The target is citrate lyase acyl carrier protein from Tissierellia.

Target sequence: MTITCGYERKSDCVVTVMLTDGDIDIEIYSKIEKLFGNQMRNAVKGGAEDLGVKGAKIIVNDFGALDFVIKARTKTALREAMSRRG

Starting antibody Fv, numbered sequentially along each chain: VH: QVQLVQSGAEVKKPGASVKVSCKASGYKKKIHEDHWVRQAPGQGLEWMGYIILNVPVKEYNQKFKDRVTMTRDTSTSTVYMELSSLRSEDTAVYYCARQSLVILFEEYWGQGTLVTVSS VL: DVVMTQSPLSLPVTLGQPASISCRSSQSLLTSFGQNRLHWFQQRPGQSPRRLIYKASELASGVPDRFSGSGSGTDFTLKISRVEAEDVGVYYCSQSYATPPTFGGGTKVEIK

Structure prediction before any mutation:
Amino acid sequence: MTITCGYERKSDCVVTVMLTDGDIDIEIYSKIEKLFGNQMRNAVKGGAEDLGVKGAKIIVNDFGALDFVIKARTKTALREAMSRRG
Amino acid sequence: QVQLVQSGAEVKKPGASVKVSCKASGYKKKIHEDHWVRQAPGQGLEWMGYIILNVPVKEYNQKFKDRVTMTRDTSTSTVYMELSSLRSEDTAVYYCARQSLVILFEEYWGQGTLVTVSS
Amino acid sequence: DVVMTQSPLSLPVTLGQPASISCRSSQSLLTSFGQNRLHWFQQRPGQSPRRLIYKASELASGVPDRFSGSGSGTDFTLKISRVEAEDVGVYYCSQSYATPPTFGGGTKVEIK
Repeated sequence: MTITCGYERKSDCVVTVMLTDGDIDIEIYSKIEKLFGNQMRNAVKGGAEDLGVKGAKIIVNDFGALDFVIKARTKTALREAMSRRG
Repeated sequence: QVQLVQSGAEVKKPGASVKVSCKASGYKKKIHEDHWVRQAPGQGLEWMGYIILNVPVKEYNQKFKDRVTMTRDTSTSTVYMELSSLRSEDTAVYYCARQSLVILFEEYWGQGTLVTVSS
Repeated sequence: DVVMTQSPLSLPVTLGQPASISCRSSQSLLTSFGQNRLHWFQQRPGQSPRRLIYKASELASGVPDRFSGSGSGTDFTLKISRVEAEDVGVYYCSQSYATPPTFGGGTKVEIK
């Protein structure tokens, strides 16, 4: 089951997650990915690490979000996904 | 123009299997979910499962888990749903539906495949 | 499984008049961050289903603004402000909160 958090609007992002048995797999869609893609991946990774998530597919569709927004949306979506596993 | 084109109608006997195909054309490769939904004659919609492109994730409705298999062939942009041990209750139109995980609101449905199971 | 209950089952309407369809779920569809995982589909005669509304109130691409969705938690409504001839068909609510996703039994909209 996929969980989507966020909005398609300026300075925000849409984060979609699904828990998996593999590693953390991150896919970023952003107009600024070539310049800031590693920073965005680090924000997503940080969110997963904060929650102890070992395996997930995480897709970020960015509309100009700051790194802390990306991290917050990632954690919100992951928390929801984890709560439904039980 | 994006299209999902499904294989043609099938007539099967009880106990047989059916494999329905769903081929995407005009769709640029993006991460997406491919769902299968069936509709018995005069009845509502029933979700069977999904498979996700480029992720080792698929999920079946528990009702069908022992009889359904979903696969994909990325080289032909085709997804398949196979249902085994058919019975008359499996007579339905089977739909594939694709939902983008990147572009919100991007969703496409195949035209449906009638599978008739009769003795 | 989450049970989705629609009413009415049949809805004869006059062209140009409003129509309203109710959907109730056996459990809340509201996520911890305030999103309702409730959707509306239209199936015209002889056609595949088409999403009209996602997440209770968001209009899908290409859907006319005479369609609207409202509600939260367990009770949801689809409204057509002025029914047109092409709105004939069966309307389904669906939940994506729990596995398996489930559909309501449908509401058949007909022109009287």

All structures and binding effects here are computed predictions, not measurements.

## Mutant 1

With heavy-chain I31A + light-chain T31V + N36Y + R37S introduced, predicted affinity rises, and this becomes the working design. Heavy-chain A31 gives up target K57, keeps I59 and gains a backbone hydrogen bond to Y29, against which heavy-chain K30 now packs. Light-chain R37S loses a hydrogen bond to the target T2 backbone but removes a positive charge near target R84. Light-chain position 31 still packs against target E80, and position 36 remains without steady contact. A closer fit and less repulsion may both help, but no mutation is isolated.

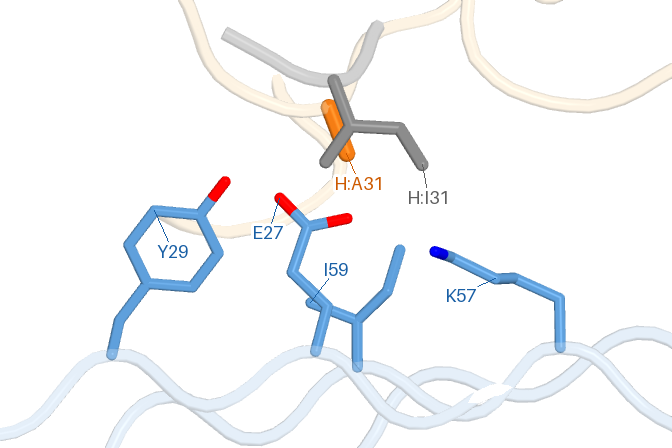
Heavy-chain I31A, old side chain gray and new orange, with target E27, Y29, K57 and I59 in blue. Each close-up shows one of several predicted models, with close polar atoms joined by dashes; a bond that most other predictions lack is treated as absent in the text.

## Mutant 2

Heavy-chain Y50L + N54F + L104Y seems to hurt predicted binding badly and is dropped. In the working design, heavy-chain Y50 hydrogen-bonds to the target M1 backbone, heavy-chain L104 lies against target T4, E8 and V14, and heavy-chain N54 has no steady partner. The mutant cannot be placed reliably, so explanations are tentative: leucine lacks the hydroxyl at 50, and tyrosine may crowd position 104.

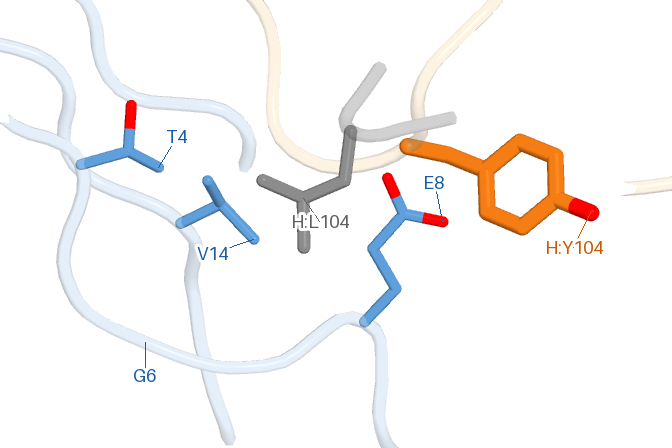
Heavy-chain L104Y overlaid on the earlier pose, with target T4, G6, E8 and V14.

## Mutant 3

Heavy-chain V102R is computed to be strongly unfavorable, so valine stays. This CDR-H3 residue packs against target strand residues Y29 and N61, and its backbone hydrogen-bonds to N61. Arginine yields no dependable binding geometry, perhaps because a long, charged chain fits poorly where a compact hydrophobic one sits.

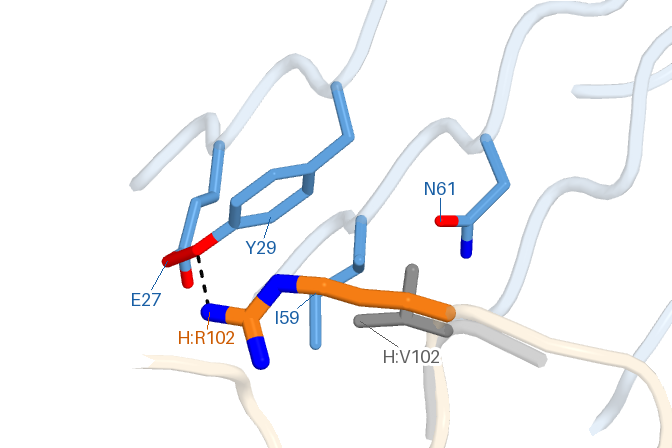
Heavy-chain V102R with target E27, Y29, I59 and N61.

## Mutant 4

If light-chain F33Y + Y97K is made, binding is expected to be much poorer, and the working design stands. Light-chain F33 covers target I3, C5, T76 and E80, while light-chain Y97 holds target R84 through packing and a backbone hydrogen bond. Lysine would replace that ring with a positive charge beside arginine. Repulsion is plausible, but the mutant's placement is uncertain and the mutations are not separated here.

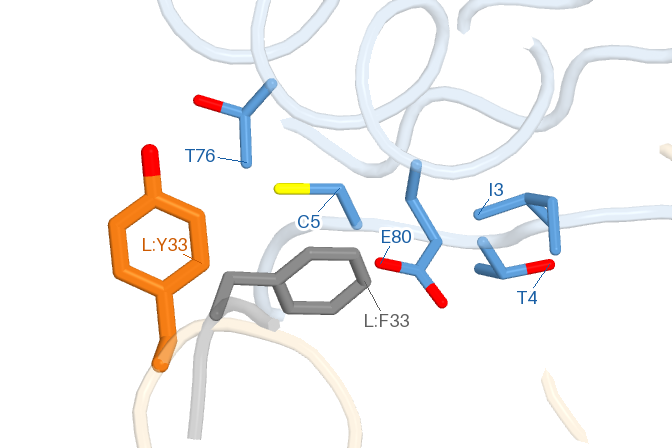
Light-chain F33Y overlaid on the earlier pose, with target I3, T4, C5, T76 and E80.

## Mutant 5

With heavy-chain E59T + L101N + light-chain S32K, predicted affinity falls sharply, and nothing is kept. No trustworthy complex emerges. Beforehand, heavy-chain L101 packs against target T2, T16 and I59, light-chain S32 hydrogen-bonds to target E80 through backbone and side chain, and heavy-chain E59 only grazes target M1. Asparagine may sacrifice hydrophobic packing, and lysine, despite its complementary charge, may miss serine's short-range geometry.

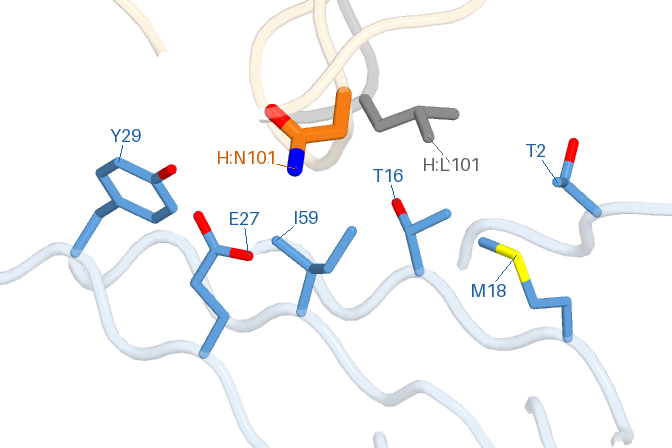
Heavy-chain L101N overlaid on the earlier pose, with target T2, T16, M18, E27, Y29 and I59.

## Mutant 6

Heavy-chain E33S + I103Q + L104R appears very harmful to modelled binding and is set aside. In the working design, heavy-chain E33 hydrogen-bonds to target T2, and heavy-chain I103 brushes target E8 and N61. Serine may be too short to reach T2, and arginine at 104 too large for the surface around target V14. Without a reliable mutant structure, both remain guesses.

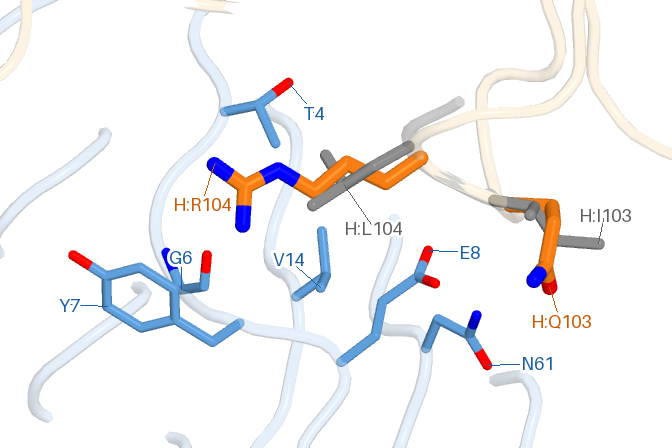
Heavy-chain I103Q + L104R overlaid on the earlier pose, with target T4, G6, Y7, E8, V14 and N61.

## Mutant 7

Heavy-chain V55P + L104Q + light-chain F33Q has essentially no predicted effect and is not carried forward. Heavy-chain P55 keeps target M18 and K57 and adds T20. Heavy-chain Q104 retains target T4, V14 and the backbone bond to E8, trading E8 packing for a hydrogen bond to the G6 backbone. Light-chain Q33 loses target I3, T76 and E80 but bonds to the T4 backbone. New polar contacts may offset the lost packing.

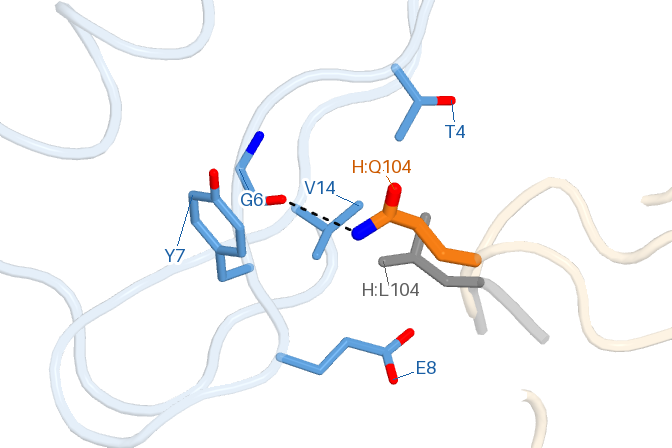
Heavy-chain L104Q with target T4, G6, Y7, E8 and V14.

## Mutant 8

If heavy-chain Y50D + I52P + L104F + light-chain S32N is made, binding is predicted to be far poorer, so the working design is unchanged. Each replaced residue has a target partner: M1, M18, the T4/E8/V14 patch and E80, respectively. The mutant finds no convincing orientation. Proline could distort CDR-H2, and a ring at heavy-chain 104 again accompanies a large loss, though blame cannot be assigned.

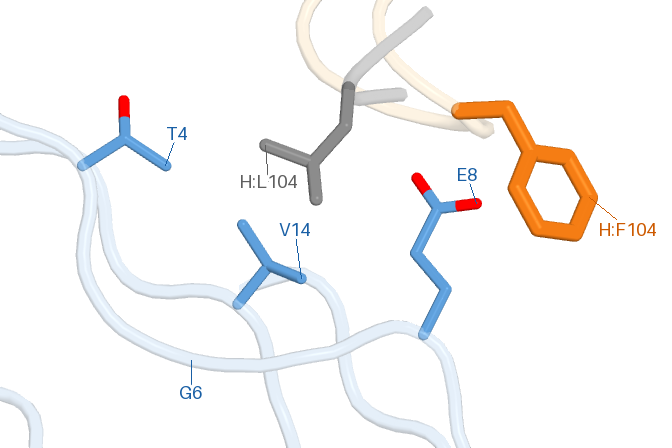
Heavy-chain L104F overlaid on the earlier pose, with target T4, G6, E8 and V14.

## Mutant 9

With light-chain V31S + F33Y + P101R, computed affinity rises, and all three enter the working design. Light-chain Y33 preserves the phenylalanine's packing, extends it to target T4 and hydrogen-bonds to that residue's backbone. Light-chain S31 only skims target E80 and R84, and light-chain position 101 has no steady contact before or after. Tyrosine's pairing of ring and hydroxyl is a plausible, unisolated contributor. Its tolerance here also points toward light-chain Y97K as the trouble in mutant 4.

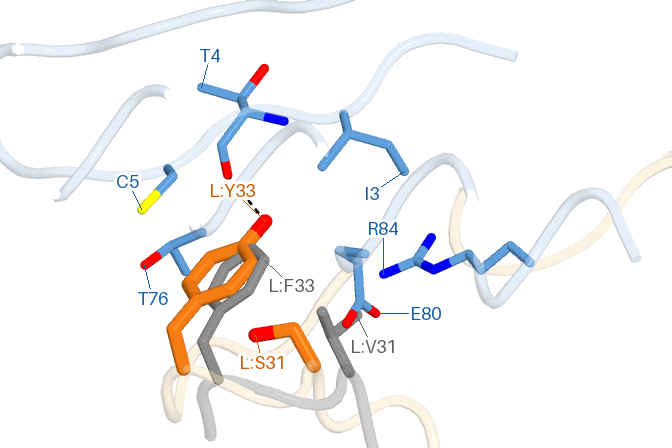
Light-chain V31S + F33Y with target I3, T4, C5, T76, E80 and R84.

## Mutant 10

Heavy-chain V102M + light-chain S96D seems to hurt predicted binding and is dropped. Heavy-chain M102 keeps target Y29 and the backbone bond to N61 but no longer packs against N61. Heavy-chain K30 and A31 also lose hold of target Y29, and A31 of target I59, suggesting that the longer side chain displaces CDR-H1. Light-chain position 96 stays in marginal contact with target R84, with no salt bridge from the new aspartate.

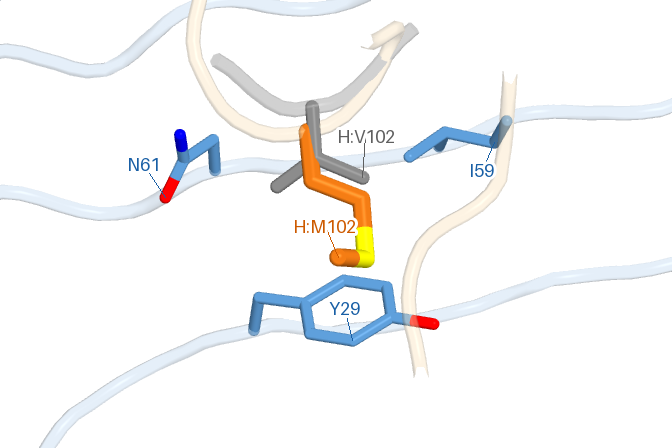
Heavy-chain V102M with target Y29, I59 and N61.

## Mutant 11

Light-chain S31I is predicted to be strongly unfavorable, and serine remains. Isoleucine packs against target E80, which serine barely reaches, yet heavy-chain K30 and A31 lose their contacts with target Y29. Extra bulk in CDR-L1 may shift the whole Fv, so that a local gain costs contacts elsewhere.

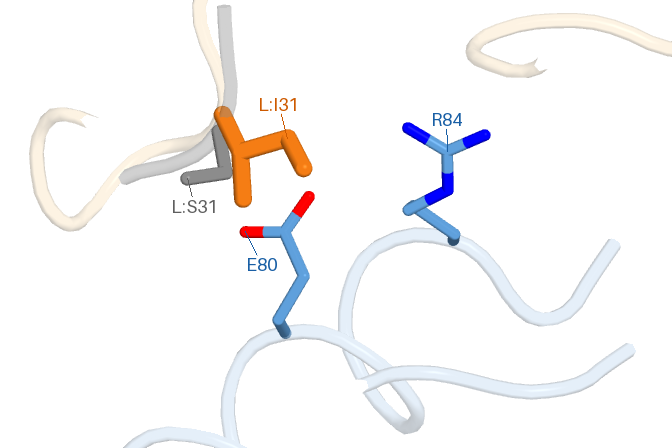
Light-chain S31I with target E80 and R84.

## Mutant 12

If light-chain A98P is made, binding is expected to be much poorer, so alanine stays. It has no steady target contact, and the mutant cannot be positioned with confidence, so contacts do not explain the loss. Proline might strain CDR-L3 next to light-chain Y97, whose backbone bonds to target R84.

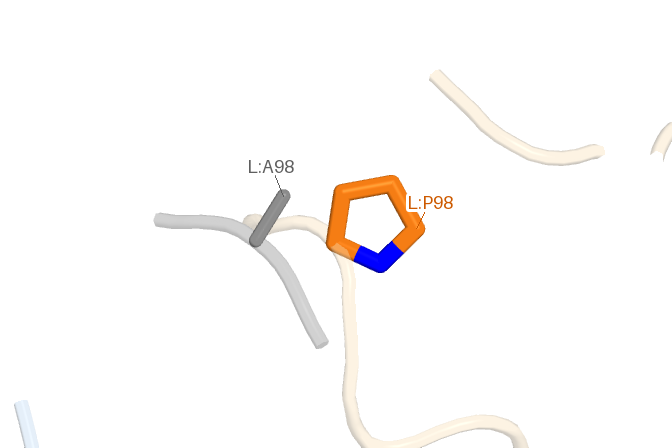
Light-chain A98P, with no target residue near enough to draw.

## Mutant 13

With heavy-chain I103M + light-chain S37Y, predicted affinity rises, giving a new working design. Heavy-chain position 103 still only brushes target E8 and N61. Where serine grazes target R84, light-chain Y37 hydrogen-bonds to the target T4 backbone. More of the light chain engages too: its Y54 bonds to target E8, its K55 to the target T4 backbone, and its E58 forms a salt bridge with target R9. Heavy-chain A31 loses its bond to target Y29. The wider polar network probably outweighs that loss, although neither mutation is tested alone.

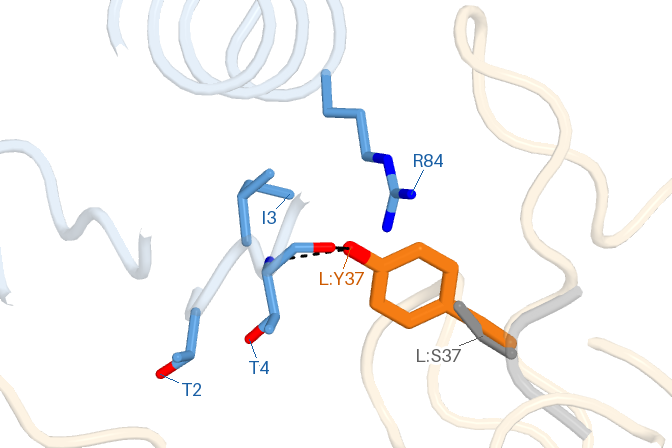
Light-chain S37Y with target T2, I3, T4 and R84.

## Mutant 14

Light-chain S32R + A98P appears to damage modelled binding severely and is discarded. Light-chain R32 merely packs against target E80, losing serine's hydrogen bonds without forming a salt bridge. Light-chain P98 has no steady contact, but neighboring Y97 loses its backbone bond to target R84, consistent with loop strain. The bonds from light-chain Y37 to target T4 and heavy-chain E59 to target M1 also disappear. Since A98P is harmful alone, arginine's share is unclear.

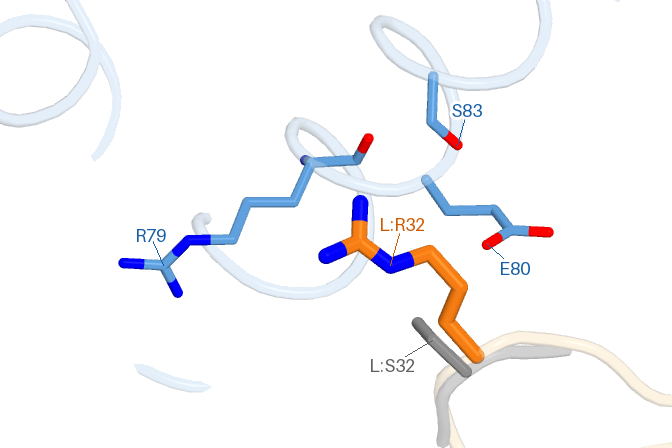
Light-chain S32R with target R79, E80 and S83.

## Mutant 15

Light-chain S31G is computed to be strongly unfavorable and is not kept. Contact with target E80 is marginal either way, but light-chain Y33 loses its packing against target I3 and T4 and its bond to the T4 backbone. New bonds from light-chain Y37 to target E80 and light-chain K55 to target G6 do not compensate. Glycine may loosen CDR-L1, whereas serine may steady it without isoleucine's bulk.

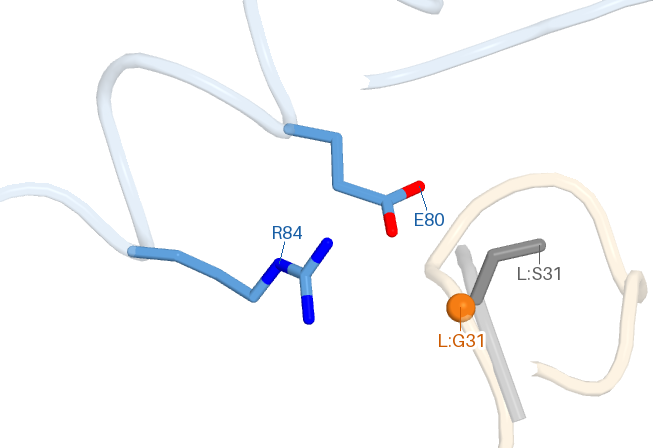
Light-chain S31G with target E80 and R84.

## Mutant 16

If heavy-chain E33Q is made, binding is predicted to be better, and the mutation is kept. Glutamine preserves the hydrogen bond to target T2, while heavy-chain K30 loses its packing against target Y29, so the contacts do not explain the gain. A neutral amide may simply cost less to bury than a carboxylate.

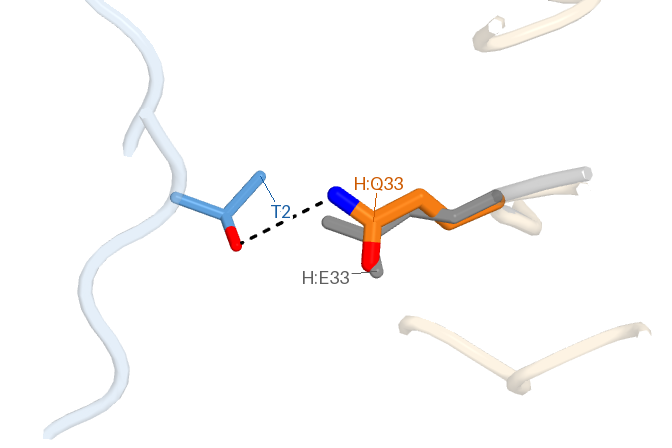
Heavy-chain E33Q with target T2.

## The final design

Mutant 16 is the overall best, with predicted binding far better than the start. It carries heavy-chain I31A + E33Q + I103M and light-chain T31S + F33Y + N36Y + R37Y + P101R.

Final sequence: VH: QVQLVQSGAEVKKPGASVKVSCKASGYKKKAHQDHWVRQAPGQGLEWMGYIILNVPVKEYNQKFKDRVTMTRDTSTSTVYMELSSLRSEDTAVYYCARQSLVMLFEEYWGQGTLVTVSS VL: DVVMTQSPLSLPVTLGQPASISCRSSQSLLSSYGQYYLHWFQQRPGQSPRRLIYKASELASGVPDRFSGSGSGTDFTLKISRVEAEDVGVYYCSQSYATPRTFGGGTKVEIK

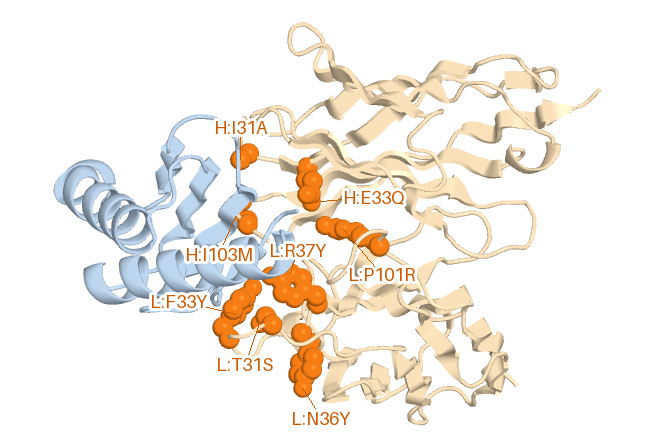
The whole final complex, target pale blue and binder pale orange, with side chains that differ from the start as orange spheres.

## What the predictions favor

Against the target's strands, the predictions favor moderately sized aliphatic side chains in CDR-H3, backed by main-chain hydrogen bonds. Heavy-chain L101 meets target T16, M18 and I59, heavy-chain V102 meets target Y29 and N61, and heavy-chain L104 spans target V14 and loop residues T4 and E8. Glutamine at 104 is tolerated in one combination. Nearby, heavy-chain A31, I52 and V55 add packing, heavy-chain Y50 and E59 bond to the target M1 backbone, and neutral heavy-chain Q33 is preferred to glutamate at target T2.

On the light chain, they favor tyrosines at 33 and 37 that reach the target T4 backbone, serine at 31, a hydrogen-bonding serine at 32 for target E80, and Y97 against target R84. Light-chain Y54, K55 and E58 extend the polar contacts to target E8, T4 and R9.

Single mutations argue against arginine at heavy-chain 102, isoleucine or glycine at light-chain 31, and proline at light-chain 98. Combined mutations suggest, less firmly, avoiding aromatics or arginine at heavy-chain 104, long basic residues at light-chain 32, and positive charge beside target R84.